# Mutational analysis of a minibinder against an Acinetobacter lipocalin-like protein

The surface covered by the binder, on a lipocalin-like domain-containing protein from Acinetobacter, combined a hydrophobic patch, formed by a helix and neighbouring strands, with a rim of loops rich in polar and charged residues. All structures and outcomes described here were computed, and none rests on a measured affinity.

Target sequence: MYKKTYSFLGGALLVALMTQSFAHAVEIDTSAITGEWECTQVIKNNNVIIKSNDQYYENGTYFSDSKIQFGNEKKTIHTSMKTKSAWALDQDQMLVFTKTKLLKVDSDDKTYEQALKKEYEQYPNAAAQIAALSKNKMILQVMKPFKVVEPIECMKK

Starting binder sequence: DDPKDEEAKKAAERAMAYADQASANGLALIIKAQIRLMYETLEDELAKTKDEEERKKLREKFQAKLKKHAKSLDELLAGRPPEFQ

Predicted complex (target, then binder):
């Protein structure tokens, strides 16, 4: 029932999404993604700032060391966490993260910290669309929740 | 092989739907924490405030912010299976 881990074998294909994107897509080599990136996401409507050091290894291993800030005008809640995942680039140039493990979490809000632990146990998979990629910059778009979630902007170290 | 390719496509579709749900859940957790902080902040402000008119203004601001956060939380959780709400 709570085992919602989904296996996928590469190749995300929603027929409508695939036909919309693909006439002359530039193929991305995974070597363009491997390495160390400094990433930032600001979710303005919720006053959330997320900064991370993200490492993509050629063997398909991914590590993230992130810091999340949110709060109100009186207090800021600081959270840090470290995760490990498997990563892959599917046929649609989607970054897919699977089997995510929360290696470490520390938050000023211990209820939120506990909830994060439970969340990663239930939902160990994620995906992001590569909206732009160059030698030194990668922009990732997380698909949902859409209207209020800004892209992740990464710079290569 | 076309049948294996179609199963891989269906598996990827399920993974994408799962990833979308995880992102909505993540932001919902933050909003819930912000609501808890709002209650703590109101308690602290009311403890410092004796004037009844100012206490009323504090409660009104709190209710307006709470309504906004509750709406955002409802919108994020809309369409989730009941076991996630």
């Amino acid at each position: 029932m709570y085992k919602k881990t989904y296996s996928f074998l590469g190749g995300a294909l929603l027929v409508a999404l695939m036909t919309q994107s693909f006439a002359h897509a530039v193929e991305i080599d995974t070597s363009a993604i491997t390495g160390e990136w400094e990433c930032t996401q600001v979710i303005k409507n919720n006053n959330v700032i997320i900064k991370s050091n993200d490492q993509y290894y050629e063997n398909g291993t991914y590590f993230s060391d992130s810091k999340i800030q949110f709060g109100n005008e009186k207090k800021t809640i600081h959270t840090s966490m470290k995760t490990k995942s498997a990563w892959a680039l599917d046929q649609d140039q989607m970054l897919v993260f699977t089997k995510t493990k929360l290696l470490k979490v520390d938050s000023d809000d211990k209820t939120y910290e506990q909830a994060l632990k439970k969340e990663y146990e239930q939902y160990p998979n994620a995906a992001a669309q590569i909206a732009a990629l160059s030698k030194n910059k990668m922009i990732l778009q997380v698909m949902k929740p859409f209207k209020v979630v800004e892209p992740i902007e990464c710079m290569k170290k | 092989d076309d049948p294996k390719d179609e199963e891989a496509k269906k598996a990827a579709e399920r993974a994408m739907a799962y990833a979308d749900q995880a992102s909505a859940n993540g932001l919902a957790l933050i909003i819930k924490a912000q609501i808890r902080l709002m209650y703590e902040t109101l308690e602290d402000e009311l403890a410092k405030t004796k004037d009844e008119e100012e206490r009323k203004k504090l409660r009104e601001k709190f209710q307006a912010k709470l309504k906004k956060h509750a709406k955002s939380l409802d919108e994020l959780l809309a369409g989730r299976p009941p076991e996630f709400q």

In the starting model of the 85-residue minibinder, Leu29, Ile30 and Ala33 of helix 2 covered the patch around target Phe70 and Tyr112. Binder Arg36, Glu45 and Lys65 formed salt bridges with target Asp109, Lys74 and Glu73, respectively. Each mutant was made from, and compared with, the best design up to that point, termed the current lead.

## Gly79 to Asn

Scored against the target, the Gly79 to Asn mutant showed a predicted gain in affinity. Glycine, in helix 3, had made no stable contact, whereas asparagine rested against target Lys147. The binder also shifted, bringing its Ala22 and Asn25 onto target Phe146 while helix 1 gave up contacts with target Met94, Ala126 and Lys144. The gain may therefore have reflected the repositioning as much as the new side chain. This mutant became the current lead.

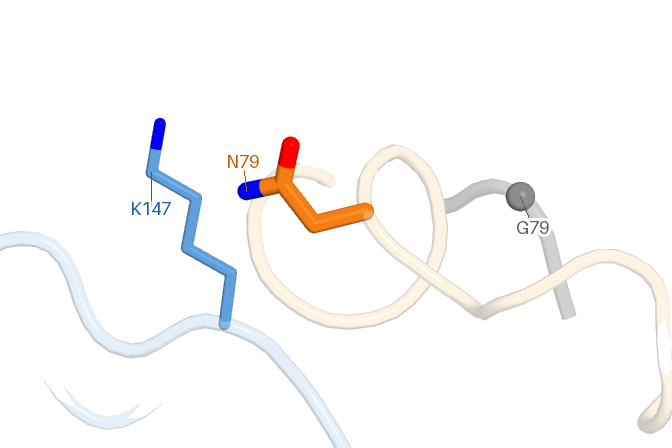
Gly79 to Asn near target Lys147, with the old binder laid onto the new pose, the old residue in gray, the new in orange and the target in blue. Each close-up shows one of several predicted models, with close polar atoms joined by dashes; the discussion ignores those that don't recur across predictions.

## Leu76 to Phe

Predicted affinity for the Leu76 to Phe mutant stayed about the same. This helix 3 leucine had only grazed target Phe146 and Lys147, and phenylalanine merely brushed the former, so no substantial aromatic packing developed. Binder Ala22 lost contact with target Phe146, and the mutation was not retained.

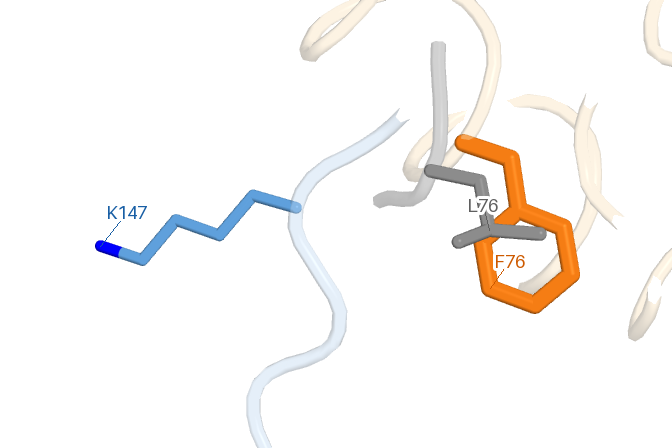
Leu76 to Phe, shown with target Lys147.

## Ala24 to Gly

With Ala24 to Gly, modelled binding improved over the current lead. Alanine, in the loop between helices 1 and 2, had lain against target Tyr123, Pro145 and Phe146. Glycine exchanged that packing for a backbone hydrogen bond to Glu119 on the target helix. Because glycine lacks a side chain and adopts backbone angles that other residues disfavor, it may have let the loop settle more comfortably. The mutation was carried forward.

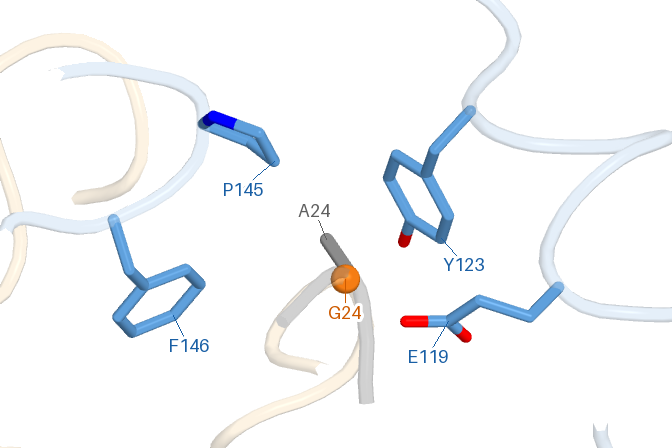
Ala24 to Gly among target Glu119, Tyr123, Pro145 and Phe146.

## Gly24 to Tyr

In silico, Gly24 to Tyr lowered affinity for the target. Tyrosine reached target Met143 and Val148 and hydrogen-bonded to the backbone of Lys144, but the bond to Glu119 disappeared. The pose shifted, and binder Ala22 and Asn25 left target Phe146. Accommodating the ring apparently displaced the loop, and glycine was kept.

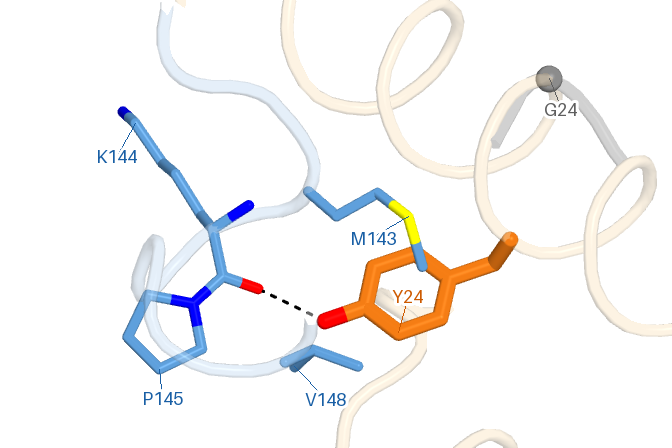
Gly24 to Tyr with target Met143, Lys144, Pro145 and Val148, the old binder laid onto the new pose.

## Gln34 to Asn

For Gln34 to Asn, the computed effect on binding was neutral. Both amides, in helix 2, lay against target Phe70 and hydrogen-bonded to the backbone of target Asn46. Asparagine also engaged target Gly71, without evident benefit. The shorter amide seemed to serve the same purpose, and the lead kept glutamine.

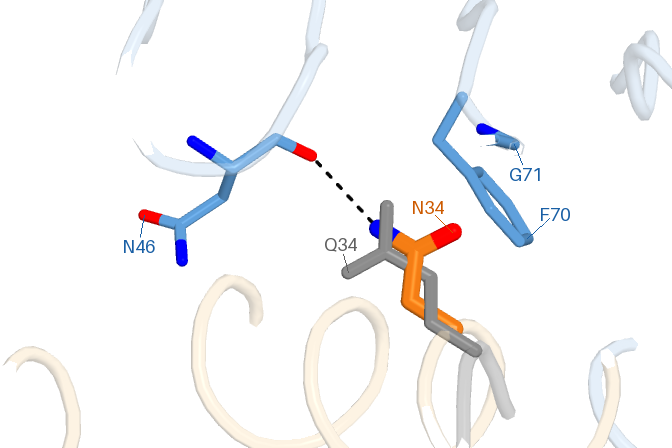
Gln34 to Asn beside target Asn46, Phe70 and Gly71.

## Arg80 to Met

Arg80 to Met was predicted to make little difference. In the loop following helix 3, both side chains leaned on target Phe146. This suggested that the contact used arginine's long aliphatic stem, which methionine can imitate, more than its charge. The lead was unchanged.

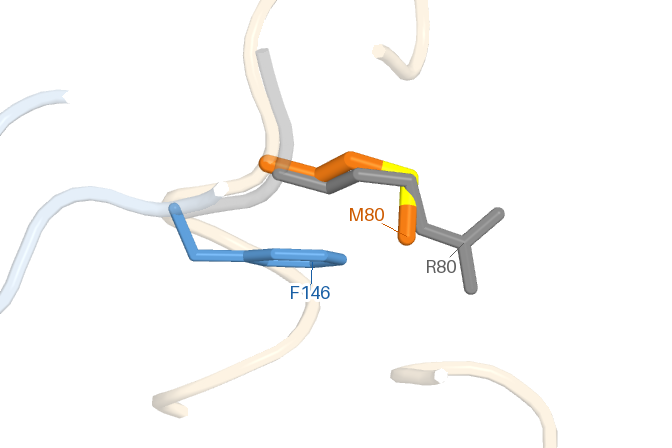
Arg80 to Met next to target Phe146.

## Asn25 to Trp

The Asn25 to Trp mutant showed a loss in computed affinity. Tryptophan preserved this loop position's backbone hydrogen bond to target Glu119 and its contact with Phe146, and extended to target Pro145 and Val148. The contacts alone did not explain the loss, although the bulky indole may have strained the loop. The mutant was set aside.

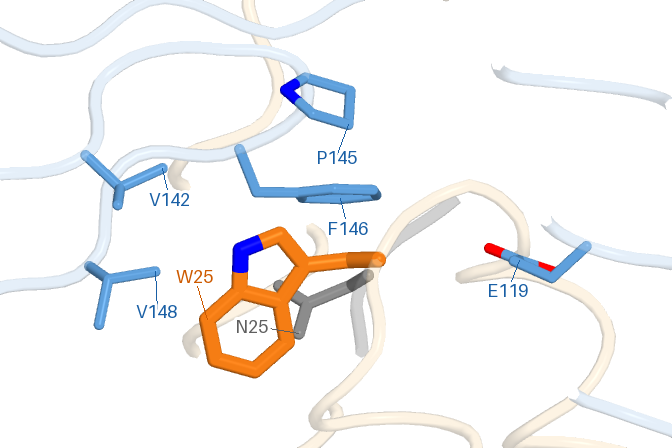
Asn25 to Trp with target Glu119, Pro145, Phe146 and Val148.

## Pro81 to Asp

Predicted affinity went up when Pro81 was mutated to Asp. Proline, in the C-terminal loop, had simply rested on target Pro145. Aspartate formed a backbone-to-backbone hydrogen bond with that residue and lay against target Lys144, where its negative charge was plausibly favorable. Binder Asn79 also gained a main-chain hydrogen bond with target Lys147, and binder Phe84 settled onto target Tyr123 and Phe146. Removing the proline ring may have freed the tail to follow the target loop. This mutant became the current lead.

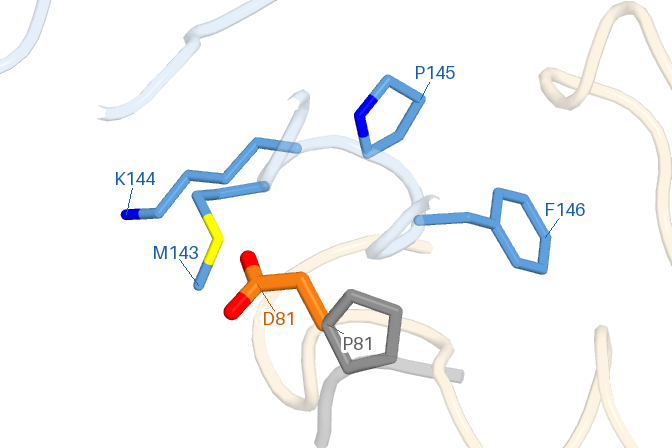
Pro81 to Asp alongside target Met143, Lys144, Pro145 and Phe146.

## Gly24 to Leu

With Gly24 to Leu, modelled binding deteriorated sharply relative to the current lead. Leucine kept the backbone hydrogen bond to target Glu119 and touched Tyr123, Pro145 and Phe146, as alanine had. However, binder Ala22 lost target Phe146, and binder Leu37 moved from target Ile77 to Gly71, Asn72 and Lys75. The hydrogen bond was evidently not sufficient. Since alanine, tyrosine and leucine all ranked below glycine, the loop probably fitted best without a side chain here, and glycine stayed.

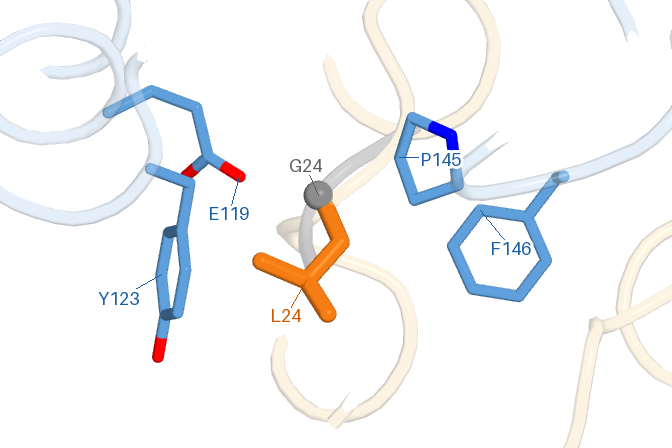
Gly24 to Leu among target Glu119, Tyr123, Pro145 and Phe146.

## Ser23 to Trp

The calculations indicated that Ser23 to Trp should lower affinity. Both residues met target Tyr123, but with tryptophan in the loop, the neighbouring binder Gly24 lost its backbone hydrogen bond to target Glu119. The large ring may have distorted the local backbone, and the mutation was dropped.

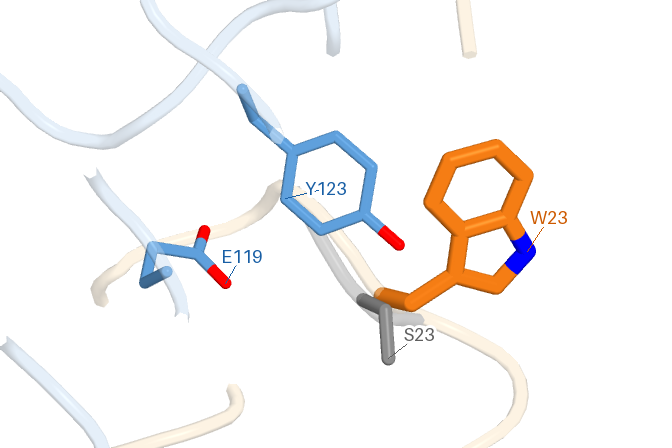
Ser23 to Trp near target Glu119 and Tyr123.

## Asp81 to Gln

For Asp81 to Gln, the binding prediction was unfavorable. Glutamine retained the main-chain hydrogen bond with target Pro145 but no longer touched target Lys144. Farther along the tail, binder Phe84 left target Tyr123, Pro145 and Phe146 for Val96. A longer, neutral side chain seemed less able to hold the tail in place, so aspartate was retained.

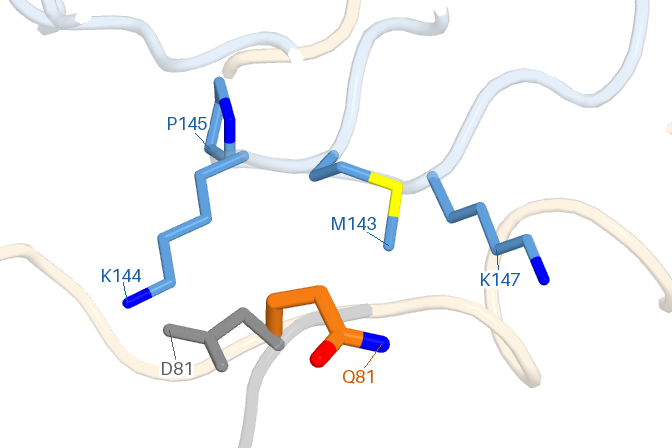
Asp81 to Gln with target Met143, Lys144, Pro145 and Lys147.

## Asp81 to Met

Asp81 to Met was computed to be a probable impairment. Again the main-chain bond with target Pro145 survived while the Lys144 contact was lost, and binder Phe84 moved from target Tyr123 and Phe146 to Asn125, Ala126 and Ala127. The similar behavior of polar and hydrophobic replacements suggested that aspartate's charge or short length mattered. The lead kept Asp81.

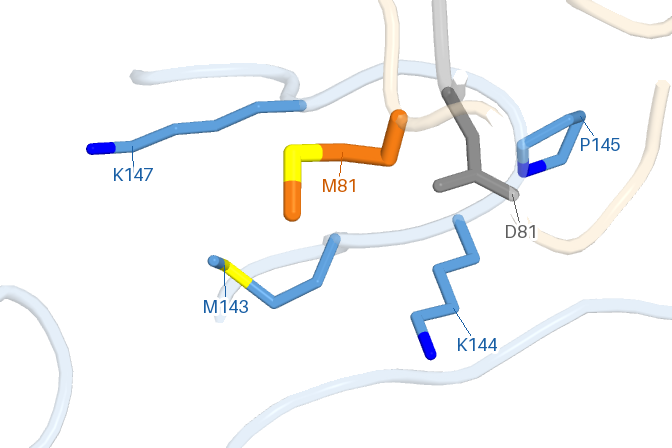
Asp81 to Met with target Met143, Lys144, Pro145 and Lys147.

## Lys61 to Gln

Scored against the target, Lys61 to Gln gave essentially no change in predicted affinity. This helix 3 lysine had made only marginal contact with target Glu73, and glutamine made no persistent contact. Its charge apparently contributed little, and the mutation was not adopted.

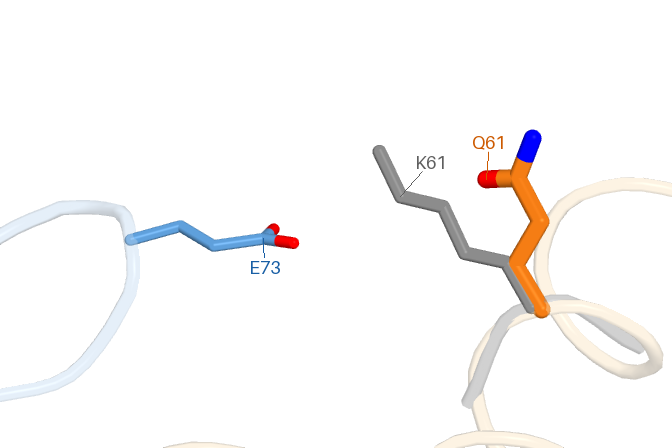
Lys61 to Gln, shown with target Glu73.

## Asn25 to Ser

Predicted affinity for the Asn25 to Ser mutant rose. Like asparagine, serine contacted target Phe146 and hydrogen-bonded through its backbone to target Glu119. The differences lay elsewhere, as binder Leu76 closed onto target Phe146 and binder Asp81 onto target Pro145. A smaller residue may have allowed a closer fit around this target loop, consistent with the poorer result for tryptophan. This mutant became the current lead.

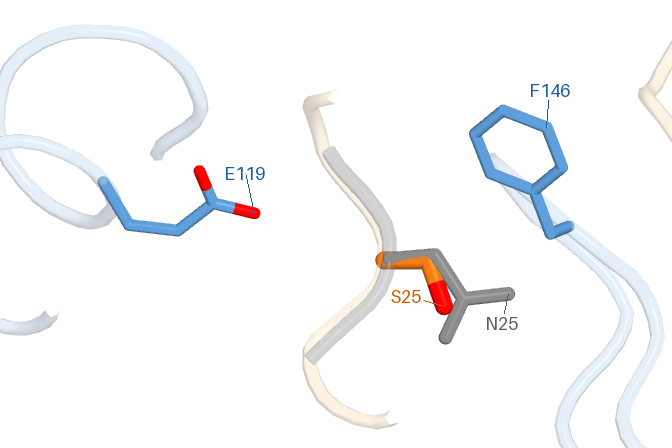
Asn25 to Ser beside target Glu119 and Phe146.

## Arg80 to Leu

With Arg80 to Leu, modelled binding fell below that of the current lead. Leucine still lay on target Phe146, while binder Asp81 gained a salt bridge with target Lys144 but lost its packing against Pro145. Since methionine had been tolerated, albeit in an earlier lead, branched leucine may have fitted less well than a long, flexible chain. Arginine was kept.

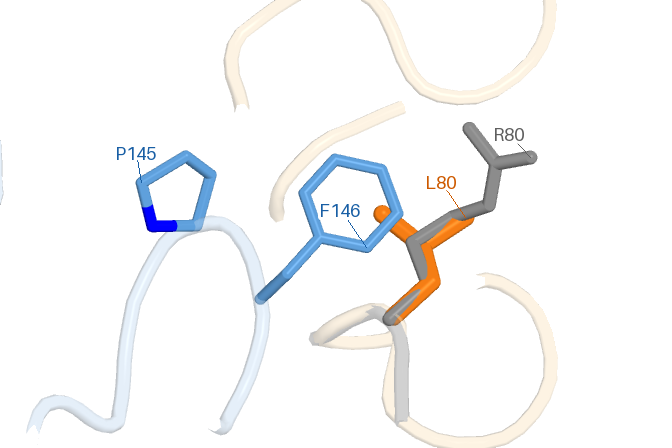
Arg80 to Leu next to target Pro145 and Phe146.

## Glu45 to Trp

In silico, Glu45 to Trp left affinity largely unaltered. The mutation removed a helix 2 salt bridge with target Lys74, and tryptophan only skimmed target Glu73. Binder Asp44 took over the salt bridge, while binder Leu37 and Thr41 gained hydrogen bonds to target Asn72, which may have compensated. The lead remained as it was.

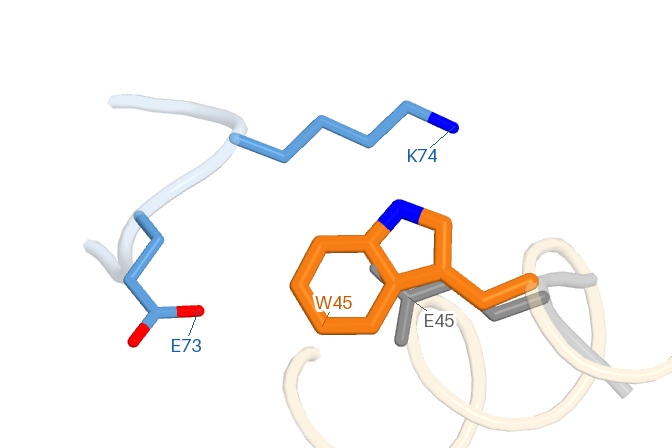
Glu45 to Trp near target Glu73 and Lys74.

## Ser23 to Met

Ser23 to Met was predicted to bring neither a clear gain nor a clear loss. Methionine met target Tyr123 as serine had and, unlike tryptophan, spared the hydrogen bond between binder Gly24 and target Glu119, perhaps because it is slimmer and more flexible. Serine was retained.

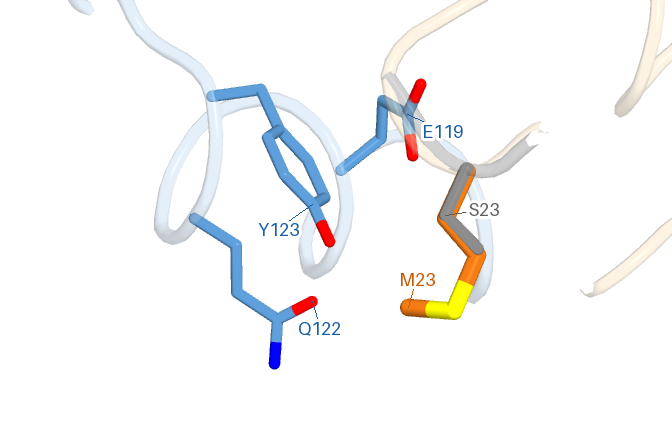
Ser23 to Met with target Glu119, Gln122 and Tyr123.

## The resulting design and the preferences of the target

The best design combined Ala24 to Gly, Asn25 to Ser, Gly79 to Asn and Pro81 to Asp. It ranked far above the starting design in predicted binding, and its interface was modelled with confidence.

Final binder sequence: DDPKDEEAKKAAERAMAYADQASGSGLALIIKAQIRLMYETLEDELAKTKDEEERKKLREKFQAKLKKHAKSLDELLANRDPEFQ

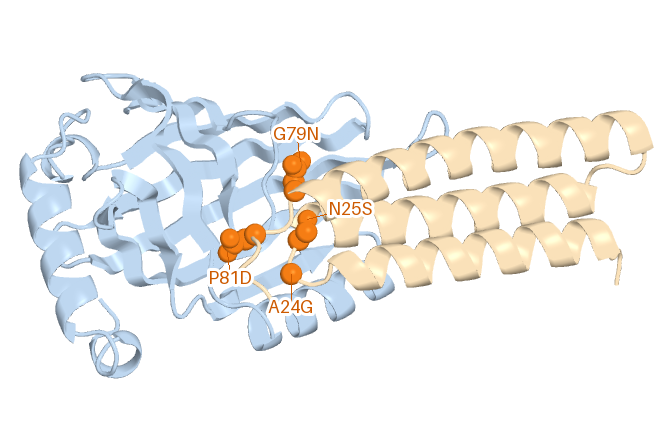
The final complex, with the target in pale blue, the binder in pale orange and side chains that differ from the start as orange spheres.

The predictions favored a binder that engaged both the hydrophobic patch and the target loop from Lys144 to Lys147. On helix 2, nonpolar Leu27, Leu29, Ile30, Ala33 and Leu37 covered the patch, and Arg36 paired with target Asp109, although none of these positions was varied. Either amide served at binder position 34, and the peripheral charges at positions 45 and 61 were individually dispensable.

In the loop preceding helix 2, the predictions favored glycine at position 24 and a small residue, serine, at position 25, with both backbones bonded to target Glu119. Toward the C-terminus, they favored asparagine at 79 against target Lys147, a long, flexible side chain at 80 against target Phe146, and aspartate at 81 beside target Lys144, with binder Phe84 on target Tyr123 and Phe146. They disfavored every side chain tried at 24, tryptophan at 23 or 25, leucine at 80, and proline, glutamine or methionine at 81. Around target Phe146, a closely fitting backbone appeared to matter more than added hydrophobic bulk.